The target is a YopX protein domain-containing protein from Bacteroidota.

Target sequence: MFSKLNPNETRYRLRIGEQIVGYAREIGRTRYYSKDQFWWNGAMIKHNQVDECIGLRDLNNRPLFEFDIIEYAIEGDRDRMGCILWEHKKEQFIIKDLDDITLDIPFTVDGLVLFASEDMKFRAHLFAQPDLMHALGVRDN

Starting minibinder: PPPEEVRRELRRLARLFFRLFSGAGGNSRFIERFLNIASNLTEKNPEDIAERLRELLAELERFVEERERRRDRSRRHPPPP

In silico complex, binder last:
Amino acid sequence: MFSKLNPNETRYRLRIGEQIVGYAREIGRTRYYSKDQFWWNGAMIKHNQVDECIGLRDLNNRPLFEFDIIEYAIEGDRDRMGCILWEHKKEQFIIKDLDDITLDIPFTVDGLVLFASEDMKFRAHLFAQPDLMHALGVRDN
Amino acid sequence: PPPEEVRRELRRLARLFFRLFSGAGGNSRFIERFLNIASNLTEKNPEDIAERLRELLAELERFVEERERRRDRSRRHPPPP
């Protein structure tokens, strides 16, 4: 494994529409590409959509990205479903709860990360569920 | 840095606050008090942070217990079968 996510790395998921075509990461001024997040090289991958990694991993050590649908925990067990979105007003990533549309929870408050990896589990991609995306009023970036 | 148990409780408390006070008309005093404590996490003595958290948790527990008692009184008002 070439690298684990580190503080000076920015990672992206690359898409053509609903199809994931690869990943990019930036370390310093250098950009690397991968189809599997395991083998990285400098060969650019053609894409038209970019989802930003939020810098956190789920309980299976899976990096989480904008437009992921996750199970997540508030008080104990992971019994909530939410999607990861960018909140433009506060310029931050949030979990938007899928059952309570008034519940948006940020991932970080004043340097405190609110979710440990065991509190989250990847379930699906929002961009693969257009009816849900529309019902939430979410636009692709 | 605070012990891992304190950080875990802080994370849980913050998530609970967003759940309880999301939506219109929520009680923002708990959110404001939590944000004040969180803004001091890296700068304050761990004992001082722990004391403020205990006070806030006790207030939250009373708030939740009062909501549960009101809900229980409503549920004990069904018509007889």

All structures and effects on binding below are a prediction model's best guesses, and none has been measured.

Q: What does Leu35Arg do in the binder's second helix?

A: Predicted binding is essentially unchanged. Arg35 keeps the leucine's contact with target Val109, plausibly through its hydrocarbon stem, but brings a positive charge near target Lys90. Elsewhere, binder Phe34 gains contact with Val109, while binder Arg12 loses a hydrogen bond to the backbone of target Glu75. The starting sequence remains the working design.

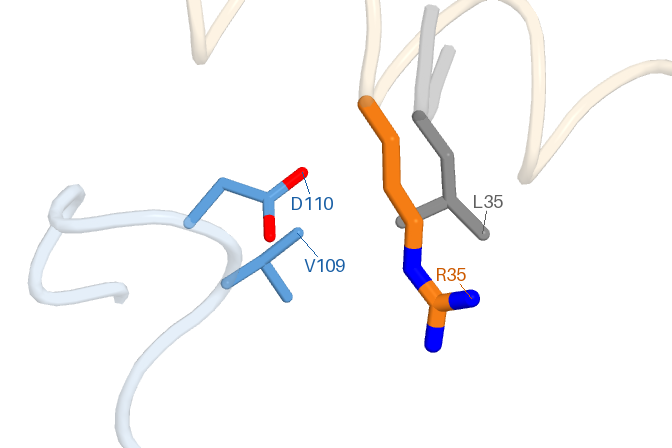
Leu35Arg near target Val109 and Asp110, with the old side chain gray, the new one orange and target residues blue. Here and below, any dashes link polar atoms that lie close in one sampled model; some don't hold up in repeat predictions, and the text doesn't count them.

Q: How does Phe18His fare in the first helix?

A: It is predicted to be deleterious. Phe18 lies against a hydrophobic patch formed by target Ile105, Pro106, Val109 and Leu114. Histidine is smaller and more polar, so it probably suits this surface less well, though the model cannot place it reliably. Phe18 stays.

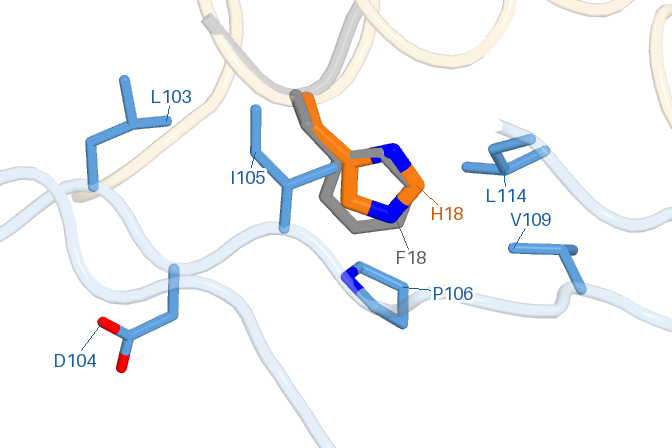
Phe18His with target Leu103 through Pro106, Val109 and Leu114.

Q: What about Arg12Lys, also in the first helix?

A: This edit is predicted to be neutral and is not kept. Arg12 hydrogen-bonds to the backbone of target Glu75, whereas lysine only grazes Ile74 and Glu75. That bond appears dispensable, at least when the positive charge remains.

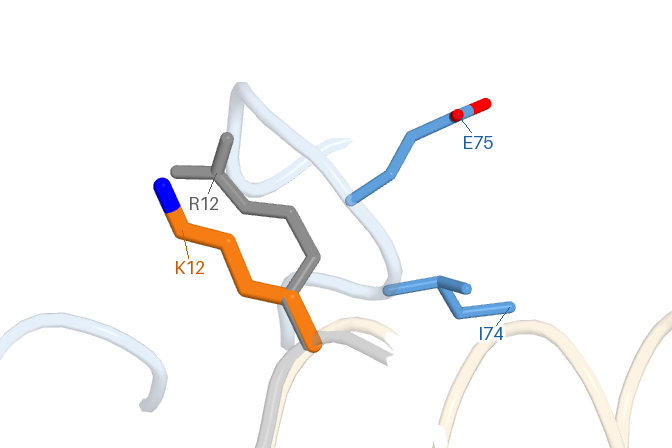
Arg12Lys beside target Ile74 and Glu75.

Q: What happens with Arg19Tyr, further along that helix?

A: It is predicted to be tolerated, although the modelled placement is uncertain. Arg19 touches target Ile74 and forms a salt bridge with Glu75, but also sits near the positive Arg80. Tyrosine would remove both the attraction and the repulsion, which may roughly cancel. The working design keeps Arg19.

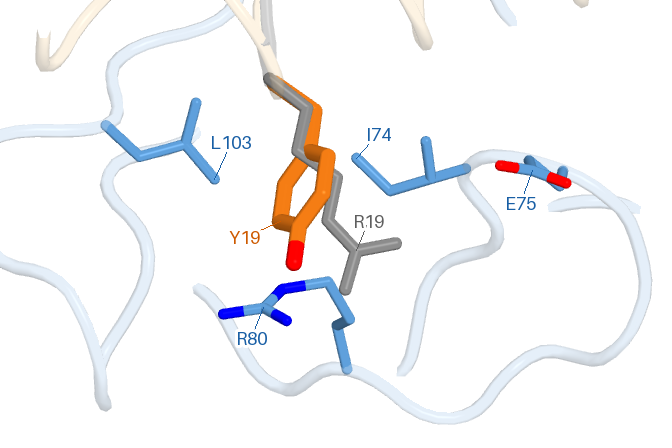
Arg19Tyr with target Ile74, Glu75, Arg80 and Leu103.

Q: What comes of pairing Leu10Arg/Ala14Glu in the first helix?

A: Predicted binding is reduced, and the pair is dropped. Binder Leu10 only brushes target Leu112, while Ala14 rests against Leu114. Neither replacement has a dependable position. Putting charges beside these leucines could be costly, but the two effects cannot be separated.

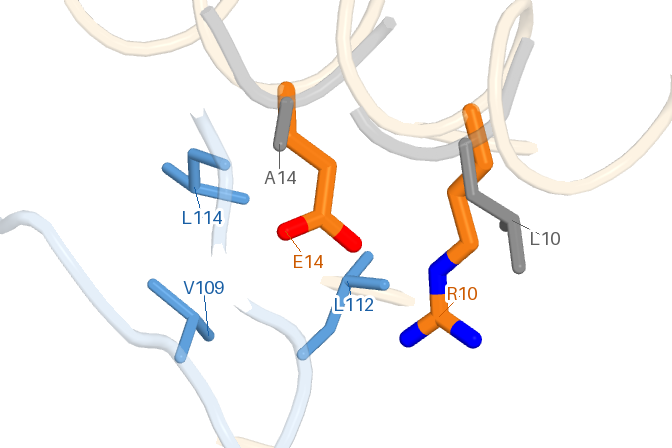
Leu10Arg/Ala14Glu near target Val109, Leu112 and Leu114.

Q: And Arg15Tyr/Arg19Glu, a helical turn apart?

A: Together they are expected to hurt, so both arginines stay. Binder Arg15 hydrogen-bonds to the backbones of target Ala73, Ile74 and Leu114, lies against Ile74, Leu114 and Phe115, and forms a salt bridge with Asp119. Tyrosine could hardly reproduce that network, and Glu19 might repel target Glu75. With no trustworthy model of the variant, either edit could be responsible.

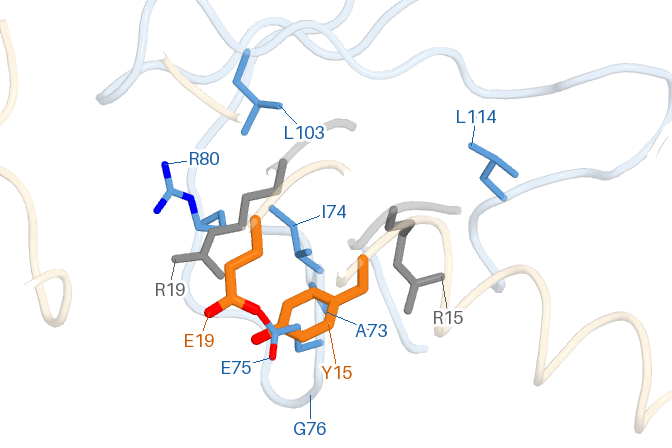
Arg15Tyr/Arg19Glu overlaid on the earlier pose, with target Ala73 through Gly76, Arg80, Leu103 and Leu114.

Q: How does the design respond to Leu10Phe/Arg11Glu?

A: The combination is predicted to diminish binding and is set aside. Binder Arg11 contacts target Val113 and Leu114, while Leu10 sits at the fringe, by Leu112. The new contacts are unresolved. Reversing a charge near an acidic stretch of the target may be unfavorable, though the bulkier Phe10 could also matter.

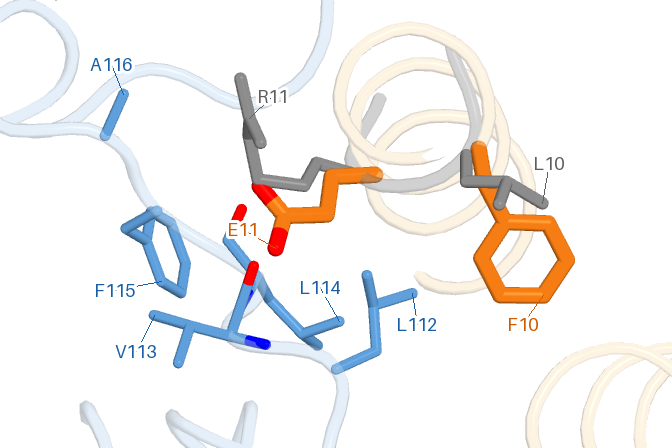
Leu10Phe/Arg11Glu overlaid on the earlier pose, with target Leu112 through Ala116.

Q: What does Phe18Leu/Ala38Ser do, with an edit in each of the first two helices?

A: It is predicted to be damaging and is not adopted. Binder Ala38 has no consistent target contact, and neither new residue can be located with confidence. Leucine may cover the Ile105 and Pro106 patch less well than phenylalanine, but a polar serine could carry its own cost.

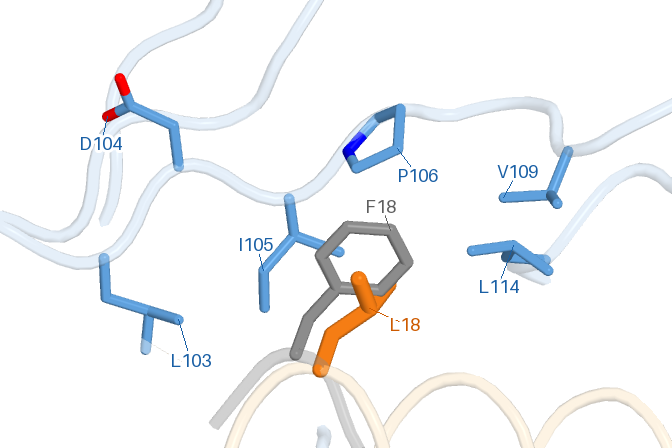
Phe18Leu with target Leu103 through Pro106, Val109 and Leu114.

Q: What about Ala14Pro/Phe18Leu?

A: Predicted binding is reduced, leaving the working design as it was. Both original residues touch target Leu114, and where their replacements sit is unclear. Proline lacks the backbone NH that a helix needs, so it may distort this binding segment. Since Leu18 again has a partner edit, its own effect remains unknown.

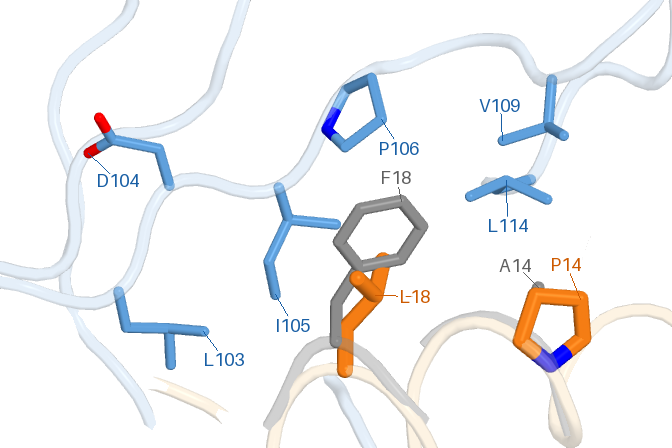
Ala14Pro/Phe18Leu with target Leu103 through Pro106, Val109 and Leu114.

Q: How does Phe18Tyr compare?

A: Predicted binding is about the same. Tyrosine retains the ring's contacts with target Ile105, Pro106, Val109 and Leu114, suggesting there is room for its hydroxyl. A backbone hydrogen bond also appears between binder Gly23 and target Thr102, without evident benefit. The edit is not carried forward.

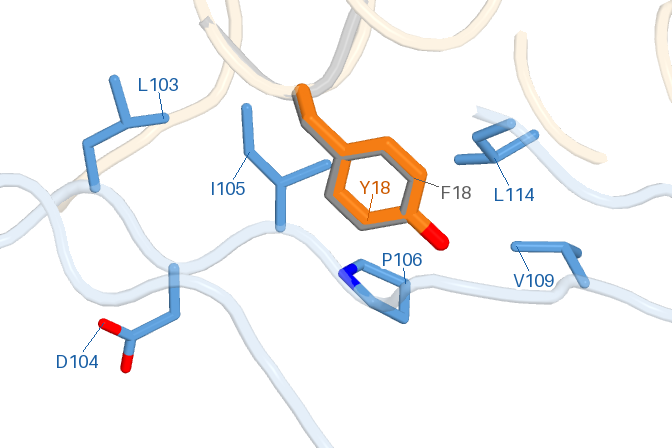
Phe18Tyr with target Leu103 through Pro106, Val109 and Leu114.

Q: What is the effect of Arg15Glu alone?

A: It is predicted to be deleterious, and Arg15 stays. Glutamate's position is uncertain, but its carboxylate cannot donate arginine's hydrogen bonds to the target backbone. It would also replace the attraction to target Asp119 with a likely repulsion.

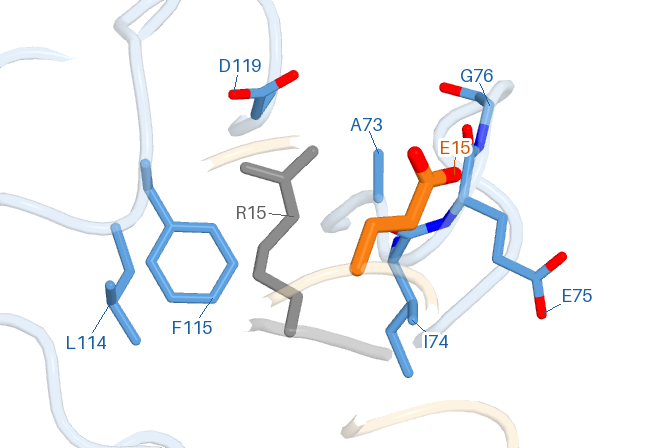
Arg15Glu overlaid on the earlier pose, with target Ala73 through Gly76, Leu114, Phe115 and Asp119.

Q: What does Phe18Met do?

A: This edit is predicted to be tolerated, though it is not kept. Methionine still touches target Ile105 and Pro106 but loses Val109 and Leu114. Alongside the histidine and tyrosine results, this suggests that a sizeable, mostly hydrophobic side chain matters more than an aromatic ring.

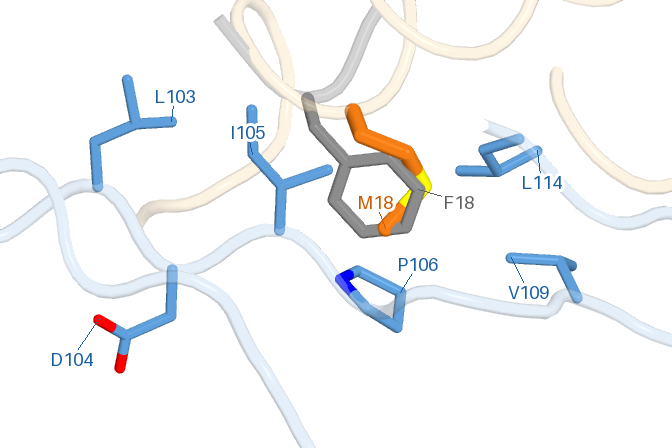
Phe18Met with target Leu103 through Pro106, Val109 and Leu114.

Q: What happens with Ser39Arg/Pro46Leu, in the second and third helices?

A: The pair is predicted to boost binding and joins the working design. Ser39 has no lasting target contact, whereas the longer, positive Arg39 forms a salt bridge with target Asp110. Binder Arg15 also gains contact with target Ala73, and Ser22 hydrogen-bonds to target Thr102. The salt bridge is a plausible explanation. Neither proline nor leucine at position 46 steadily touches the target, but an indirect contribution cannot be excluded.

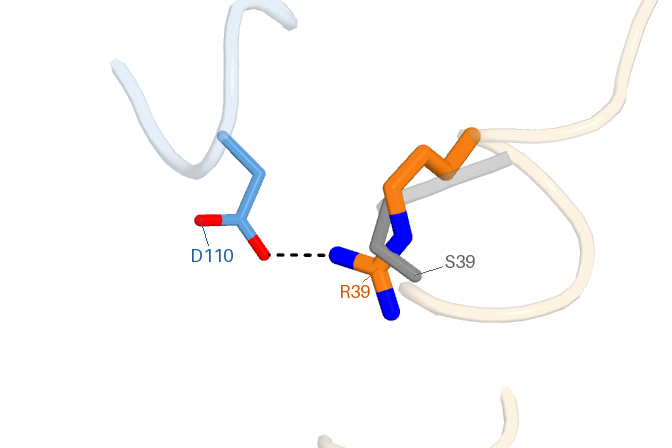
Ser39Arg with target Asp110.

Q: How does Arg11Phe/Arg12Gly fare on this working design?

A: It is expected to hurt and is discarded. Binder Arg11 lies along target Val113 and Leu114, and Arg12 touches Glu75 and hydrogen-bonds to its backbone. The replacements have no reliable placement. Losing positive charge near acidic target residues could matter, as could glycine's tendency to loosen a helix.

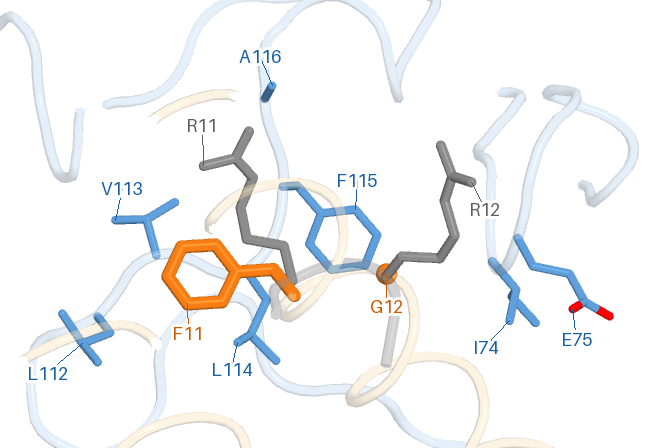
Arg11Phe/Arg12Gly with target Ile74, Glu75 and Leu112 through Ala116.

Q: What about Arg15Gln?

A: Predicted binding is greatly reduced, so the edit is rejected. Glutamine can donate hydrogen bonds, but it is shorter than arginine and cannot form the salt bridge with target Asp119. Its contacts are uncertain. Taken with the glutamate and tyrosine designs, this suggests the site depends on arginine's combination of reach, charge and hydrogen bonding.

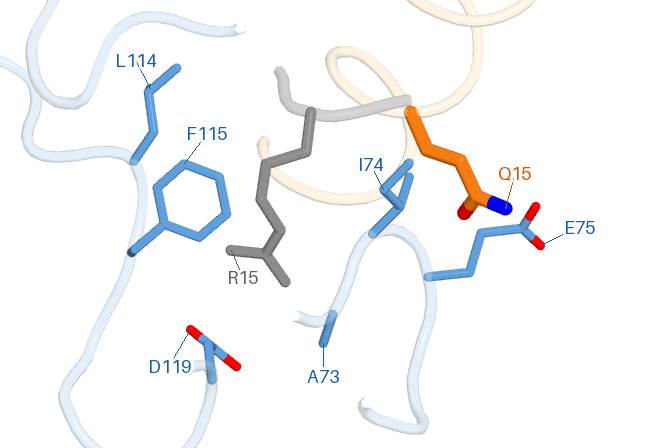
Arg15Gln overlaid on the earlier pose, with target Ala73 through Glu75, Leu114, Phe115 and Asp119.

Q: What does Leu35Arg do with Arg39 and Leu46 present?

A: Predicted binding is greatly improved, and the edit is kept. Locally, Arg35 gives up the contact with target Val109 and still sits near the like-charged Lys90, which does not explain the gain. Elsewhere, binder Arg11 adds a salt bridge with target Asp119 and contact with Ala116, and Ala14 reaches target Leu112, while Ser22 loses its hydrogen bond to Thr102. The binder may settle differently as a whole. Because the same edit was neutral earlier, its predicted benefit seems to depend on Arg39, Leu46 or both.

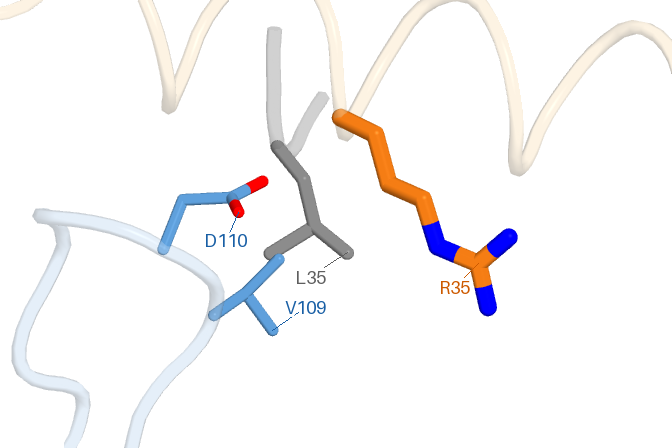
Leu35Arg near target Val109 and Asp110, with the old binder overlaid on the new pose.

The best design overall carries Leu35Arg/Ser39Arg/Pro46Leu. It has a confidently modelled interface and is predicted to bind far better than the starting design.

Final sequence: PPPEEVRRELRRLARLFFRLFSGAGGNSRFIERFRNIARNLTEKNLEDIAERLRELLAELERFVEERERRRDRSRRHPPPP

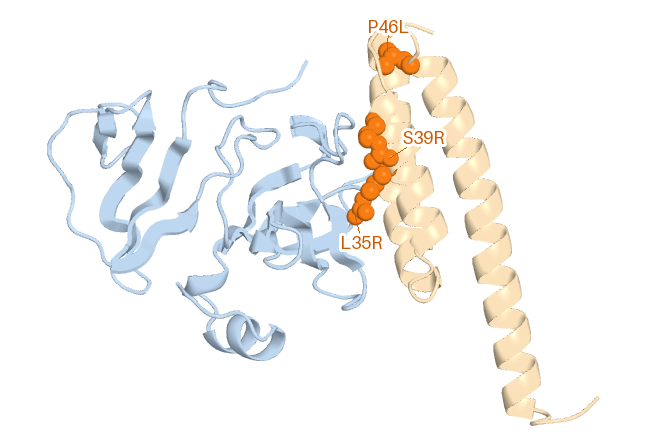
The whole final complex, with the target pale blue, the binder pale orange and side chains that differ from the start as orange spheres.

For this target, the predictions favor hydrophobic coverage flanked by arginines. Binder position 15 most clearly calls for arginine, linking the target's backbone and Asp119. Position 18 suits phenylalanine, tyrosine or methionine against target Ile105 and Pro106. Nonpolar Ala14, Phe34, Ala38 and Leu41 cover parts of the target's Val109, Leu112 and Leu114 surface, though none was tested alone.

Around these, binder Arg8 and Arg11 pair with target Glu118, Arg11 also with Asp119, and Arg39 with Asp110. Arg35 is favored in the company of Arg39 and Leu46, while positions 12 and 19 appear more forgiving. The predictions argue against replacing Arg15 or putting histidine at 18. More tentatively, since the evidence comes from paired edits, they discourage acidic residues, proline or glycine on the binding face of the first helix.